The starting design is an 86-residue minibinder against the UPF0250 protein DD827_04520, from Gammaproteobacteria.

Target sequence: MTEETENCEEDTLFEFPCEFPIKVMGADQEKLSEVLREALQQHSPECVDREFTLRPSSKGRFVGITVTITATSKPQLDAIYQALSDSKEVLVAL

Starting design: QKLRERFRRKLIELAKEPPSGVIKALEEFNKELRKRISTRRSIAIAMLDLIKVFLKEFSKYINDSELKERLEIKAEFYEDIVLESQ

Here is the predicted structure of the unmutated complex.
Amino acid sequence: MTEETENCEEDTLFEFPCEFPIKVMGADQEKLSEVLREALQQHSPECVDREFTLRPSSKGRFVGITVTITATSKPQLDAIYQALSDSKEVLVAL
Amino acid sequence: QKLRERFRRKLIELAKEPPSGVIKALEEFNKELRKRISTRRSIAIAMLDLIKVFLKEFSKYINDSELKERLEIKAEFYEDIVLESQ
């Protein structure tokens, strides 16, 4: 399976530190906010007080939250996304 | 480009089965794209394209209104990122 070989296909480099927007979506704004704050508390504590920008979905049943953090490494970002992925409150994160 | 085609084929096969696996496959594709050094915009475009194709071609096989809504919300999520990145 040639597609399972990922060598030489990467074309973007992160330069750390960088300002990195993280967006999440979920149904319960308060619980979604708590999950996001907890992920930041654990993996980016210097950014735990960063402002959240909220945007309701077009039908209003869901909410998107964006926070911009100072990302310091790829493992840090991966850990944040893993914590978000572990939560039932997070419908999607990118 | 080969990764996108692999997931497209996987989604097509999952459309012949109970649809619960589609959401899991989309989550795996999102995760795989983040592992590659790709921009958030490029990832959002790829995810949006896959969801739109699935909804257009296979919506008549989706009999679970909650699943359909989850796909539409994911599409909106990725579309917002695409528009914000312009």

The binder lays its fourth helix across the target's strands. Its I73, F77, Y78 and I81 cover a largely nonpolar patch that includes target M25, L91, V92 and L94. Alongside, binder E76 hydrogen-bonds to target S58, while binder D80 and E84 form salt bridges with target K23 and R55. From the second and third helices, binder N30, R34, R40 and I43 gather around the target's final residues, A93 and L94.

All structures and binding changes here come from a predictive model, not from experiment.

## Round 1: I81T

With I81T in the binder's fourth helix, computed binding goes down sharply. Isoleucine lies against target K23 and L94. Threonine still reaches L94 and hydrogen-bonds to K23, but the binder shifts and its R40 loses a backbone hydrogen bond to target L94. The new polar contact apparently cannot make up for lost nonpolar bulk.

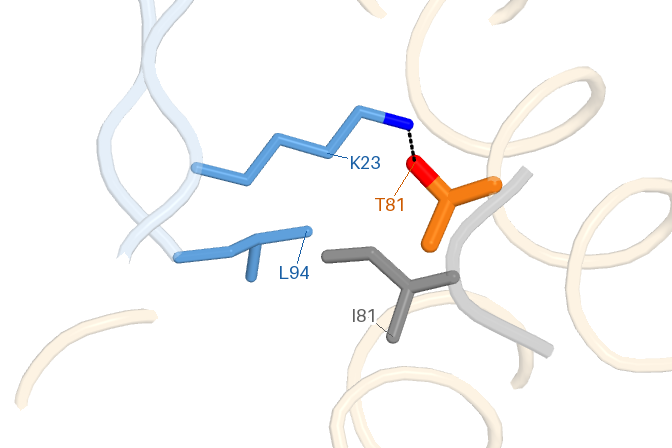
Binder I81T beside target K23 and L94, with the old side chain gray, the new one orange and target residues blue. Throughout, dashed lines are the polar contacts of just the one model drawn; the discussion ignores those that don't recur across predictions.

## Round 2: E84R

E84R makes the design far less likely to bind, by the model. Glutamate pairs with target K23 and R55, whereas arginine gives up those salt bridges and brings a positive charge near R55. Repulsion probably contributes to the binder's change of position.

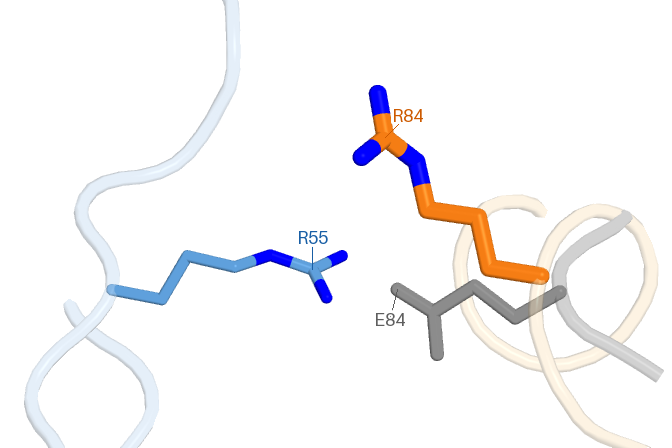
E84R near target R55, with the old binder superimposed on the new pose.

## Round 3: E76P

Computed binding goes down steeply with E76P. Glutamate rests against target S57 and S58, hydrogen-bonding to the latter's side chain and backbone. With proline, the model cannot place the binder reliably. Proline's side chain makes no hydrogen bonds, and it may also distort the fourth helix.

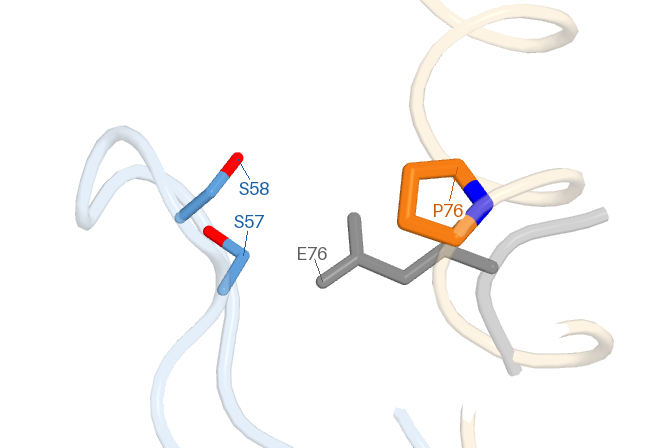
E76P with target S57 and S58.

## Round 4: E76D

By the model, E76D is less likely to bind. Aspartate keeps the charge but meets target K59 instead of S57 and S58. The binder moves, and its D80 loses the salt bridge to target R55. Being one carbon shorter, aspartate may lack the reach that S58 requires.

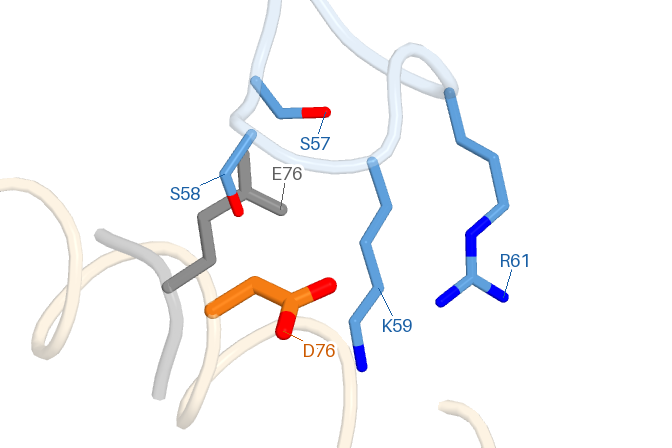
E76D with target S57, S58, K59 and R61.

## Round 5: R70A

R70A sends computed binding a long way down. This fourth-helix arginine only grazes target L91, and alanine makes no lasting contact. The binder settles differently, losing contact with target F62 through its E69 and with target S58 through its E76. So light a touch hardly explains the drop, though the side chain's bulk may help seat the helix.

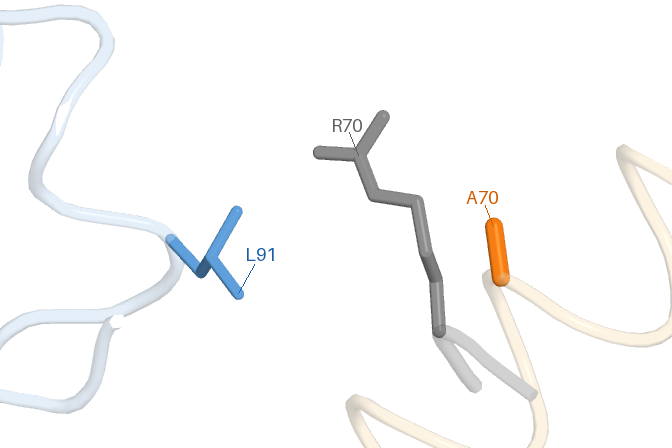
R70A beside target L91.

## Round 6: F77W

The F77W design is much less likely to bind, by the model. Phenylalanine nestles among target K23, V24, M25, V92, A93 and L94. Tryptophan keeps all but A93, yet the binder is displaced and its D80 no longer pairs with target K23. The larger ring seems too big for the site.

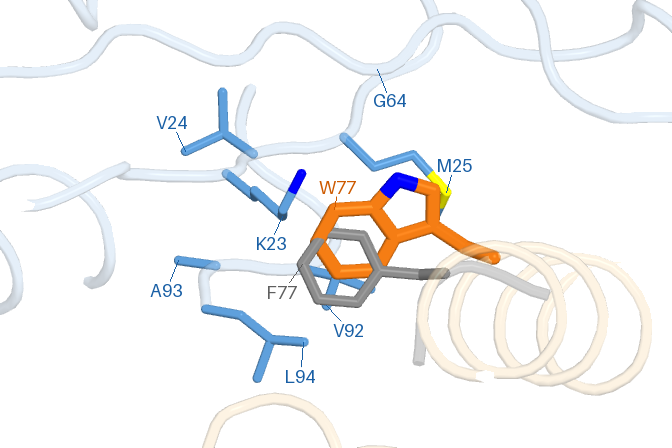
F77W among target K23, V24, M25, G64, V92, A93 and L94.

## Round 7: Q1S

With Q1S, computed binding goes up. Neither glutamine nor serine at the binder's N-terminus stays in touch with the target, so the contacts do not explain the gain. This becomes the best design so far, and S1 is carried forward.

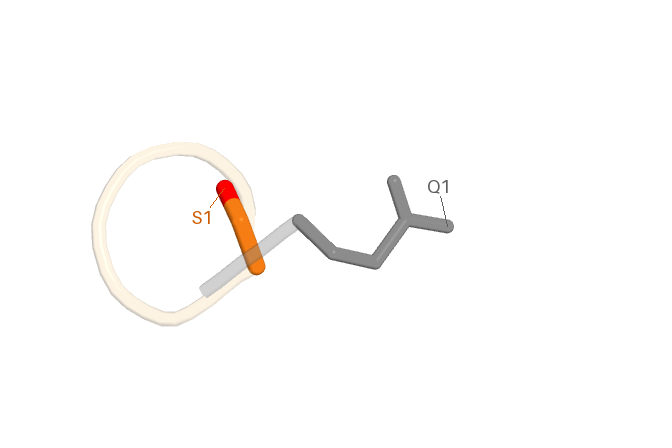
Q1S, with no target residue near enough to draw.

## Round 8: Y78H

Y78H takes computed binding far down from the best design so far. Tyrosine leans on target V92 and L94, which histidine merely brushes. Binder R34 also parts from target L94, and binder I73 from target L91. A smaller, more polar ring probably covers this nonpolar surface poorly.

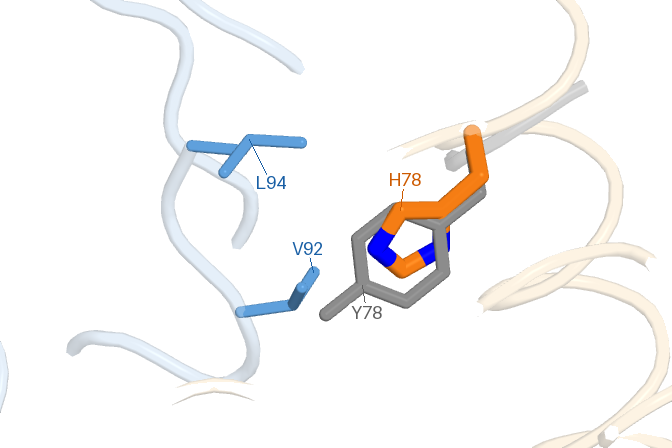
Y78H beside target V92 and L94.

## Round 9: I81T

Now made alongside S1, I81T again leaves the design much less likely to bind, by the model. Threonine once more trades nonpolar contact with target K23 for a hydrogen bond while staying against target L94. The binder shifts, and its F77 loses target A93. The repeat strengthens the inference that this position needs nonpolar bulk.

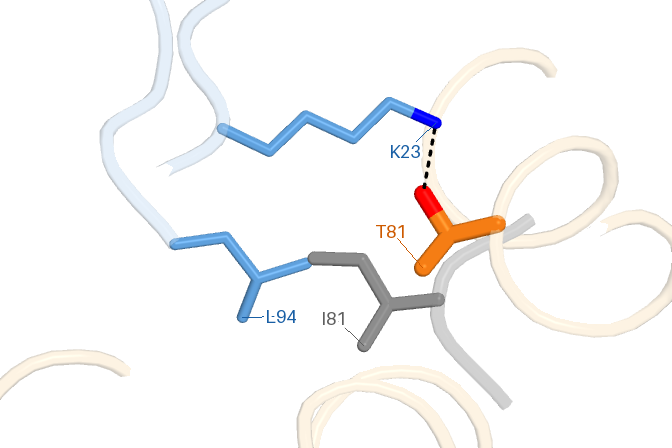
I81T with target K23 and L94.

## Round 10: E76I

Computed binding goes down with E76I. Isoleucine touches target K59 and cannot reproduce glutamate's hydrogen bonds to target S58. Binder D80 also loses its salt bridges to target K23 and R55. Together with proline and aspartate, this suggests that both glutamate's length and its polar tip matter.

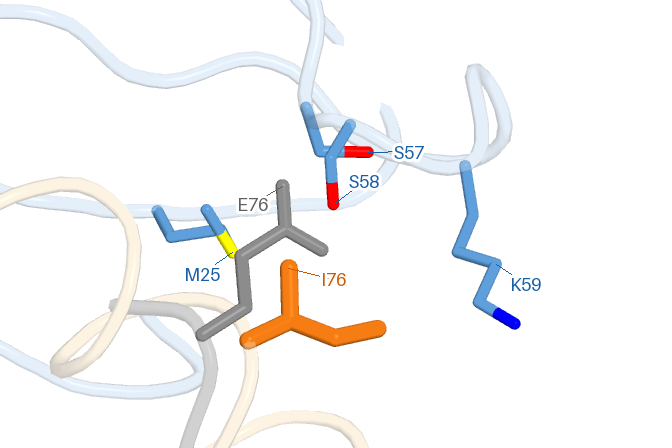
E76I with target M25, S57, S58 and K59.

## Round 11: K74F

The binder replacement K74F leaves computed binding about level. Lysine hydrogen-bonds to the backbone of target L91 and touches target V92, while phenylalanine lies against both. The added nonpolar contact may offset that lost bond and the loss of binder E84's salt bridge to target R55. Lysine stays.

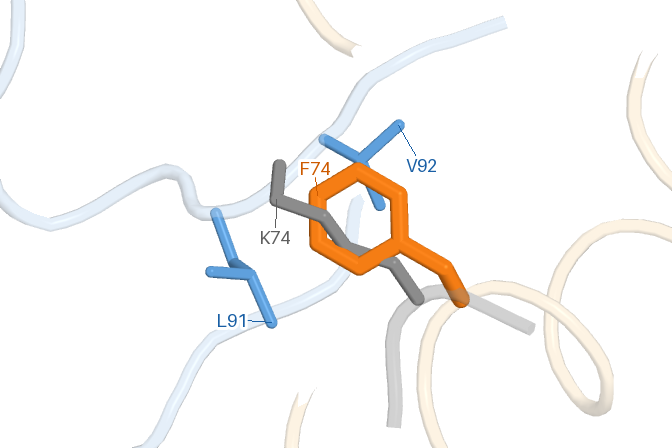
Binder K74F beside target L91 and V92.

## Round 12: R36Y

By the model, R36Y is far less likely to bind. This second-helix arginine skims target E10 and D11, whereas tyrosine keeps no regular contact. The binder reorients, and its N30 and R40 lose hydrogen bonds to the backbone of target A93 and P21, respectively. A positive charge may suit the acidic stretch, although such faint contacts leave the cause uncertain.

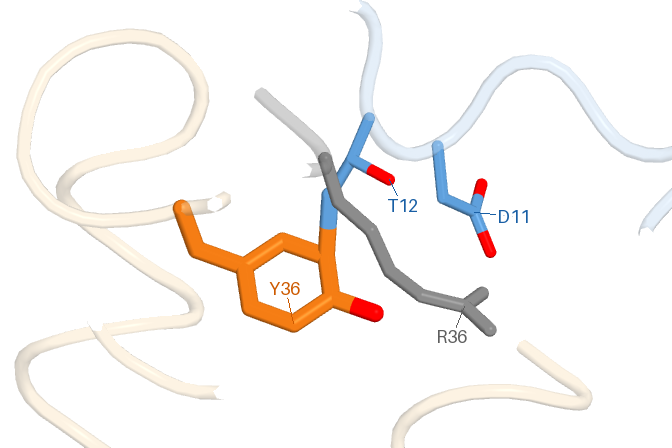
R36Y near target D11 and T12, with the old binder overlaid on the new pose.

## Round 13: I73T

I73T brings computed binding down heavily. Isoleucine spans target M25, F62 and L91, but threonine retains only F62. As the binder moves, its D80 loses its salt bridges and its R40 approaches the similarly charged target K23. Threonine is probably too small and polar for this hydrophobic cluster.

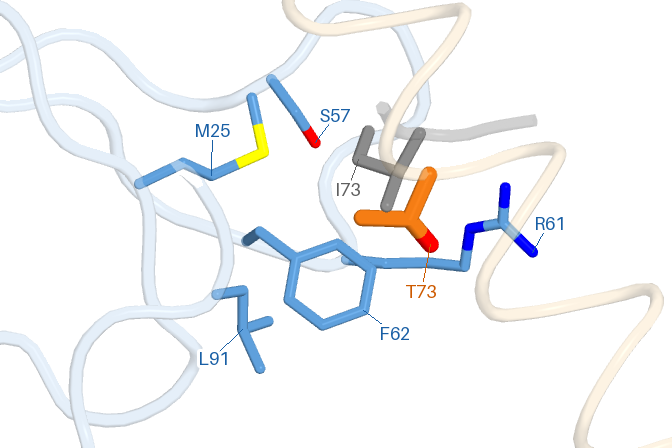
I73T with target M25, S57, R61, F62 and L91.

## Round 14: I37P

With I37P, in the loop between the binder's second and third helices, computed binding goes down markedly. Isoleucine has only marginal contact with target E9, and proline has none that persists. Binder I73 also loses target L91. These changes explain little, but proline's rigid backbone may constrain the loop unfavorably.

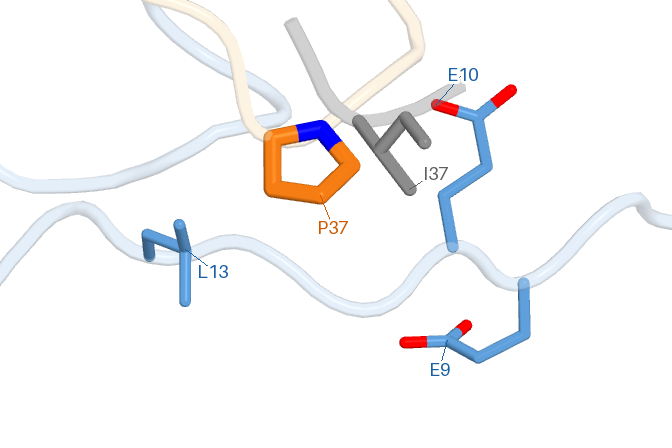
I37P near target E9, E10 and L13.

## Round 15: R70I

The R70I design is about as likely to bind as the best design so far, by the model. Arginine here rests against target L91, which isoleucine touches more lightly. Given the result with alanine, some bulk seems to matter more than charge. Arginine is retained.

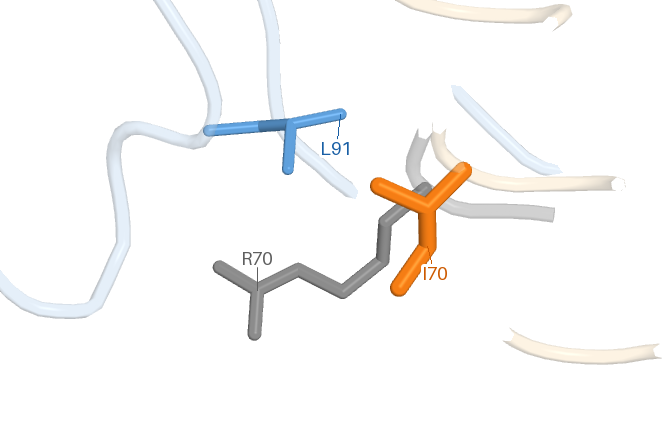
R70I beside target L91.

## Round 16: T39S

Computed binding goes up with T39S. Threonine in this binder loop has no stable target contact, and serine just reaches target D11. Neighboring binder S38 gains hydrogen bonds to D11's backbone. Removing a methyl group may let the loop settle more comfortably, though the new bonds need not be the cause of the gain. S39 joins S1 in the best design so far.

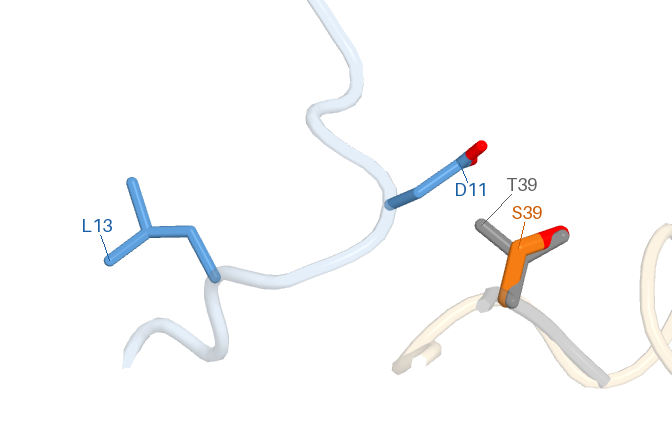
T39S near target D11 and L13.

## Round 17: F77R

F77R is far less likely to bind, by the model. Phenylalanine fills the site between target K23 to M25 and V92 to L94, and with arginine no dependable binding arrangement emerges. Burying a positive charge there, beside K23, is probably costly. With the tryptophan result, this points to a need for a nonpolar side chain of closely matched size.

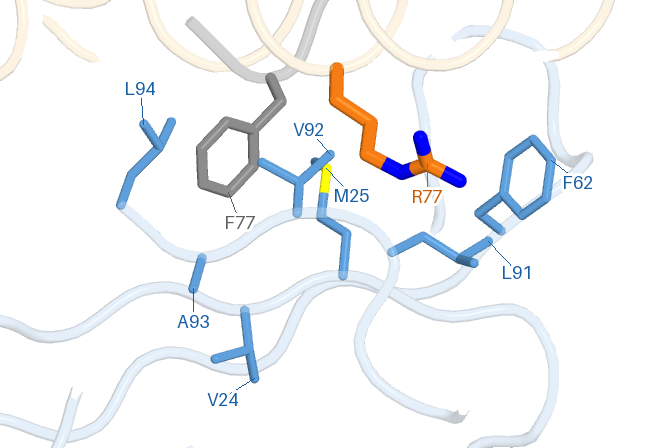
F77R with target V24, M25, F62, L91, V92, A93 and L94.

## Round 18: I37G

After I37G, computed binding is essentially unchanged. Isoleucine now lies against target D11, whereas glycine lightly contacts target T12, F14 and K74. Binder S38 loses its hydrogen bonds to the backbone of target D11 and L13, while binder R40 gains contact with target L94. Those loop bonds thus appear dispensable, and proline's effect seems to reflect rigidity more than the missing isoleucine. The replacement is not kept.

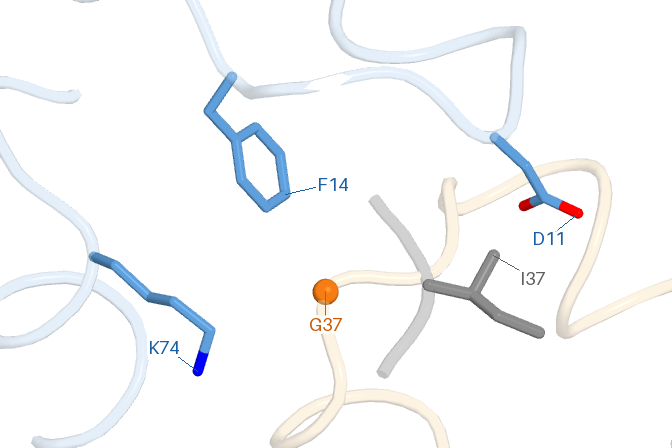
I37G with target D11, F14 and K74.

## What this target wants

The best design overall is Q1S/T39S. It has a confidently modelled interface and is predicted to be more likely to bind than the start.

Final design: SKLRERFRRKLIELAKEPPSGVIKALEEFNKELRKRISSRRSIAIAMLDLIKVFLKEFSKYINDSELKERLEIKAEFYEDIVLESQ

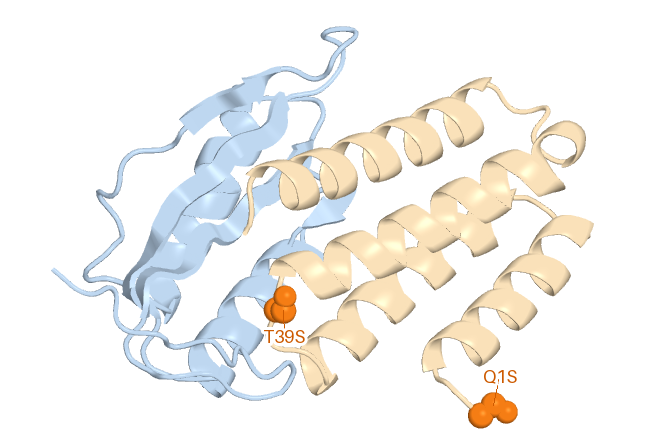
The final complex, with the target pale blue, the binder pale orange and the side chains that differ from the start as orange spheres.

The predictions favor a closely fitted nonpolar face on the binder's fourth helix: F77 at the center, I73 against target M25, F62 and L91, Y78 over target V92 and L94, and I81 between target K23 and L94. They disfavor smaller, more polar side chains at binder positions 73, 78 and 81, and a larger ring or positive charge at 77.

Beside this face, they favor acidic binder residues: E76 to reach target S58, and D80 and E84 to meet target K23 and R55. D80 was never varied, so its role is inferred from its contacts. Shortening E76, making it nonpolar or reversing the charge of E84 all lower computed binding.

The binder's edges allow more freedom. Position 74 accepts lysine or phenylalanine, and position 70 accepts arginine or isoleucine but not alanine. The model prefers arginine to tyrosine at 36, favors serine at 1 and 39, and argues against proline at either 37 or 76.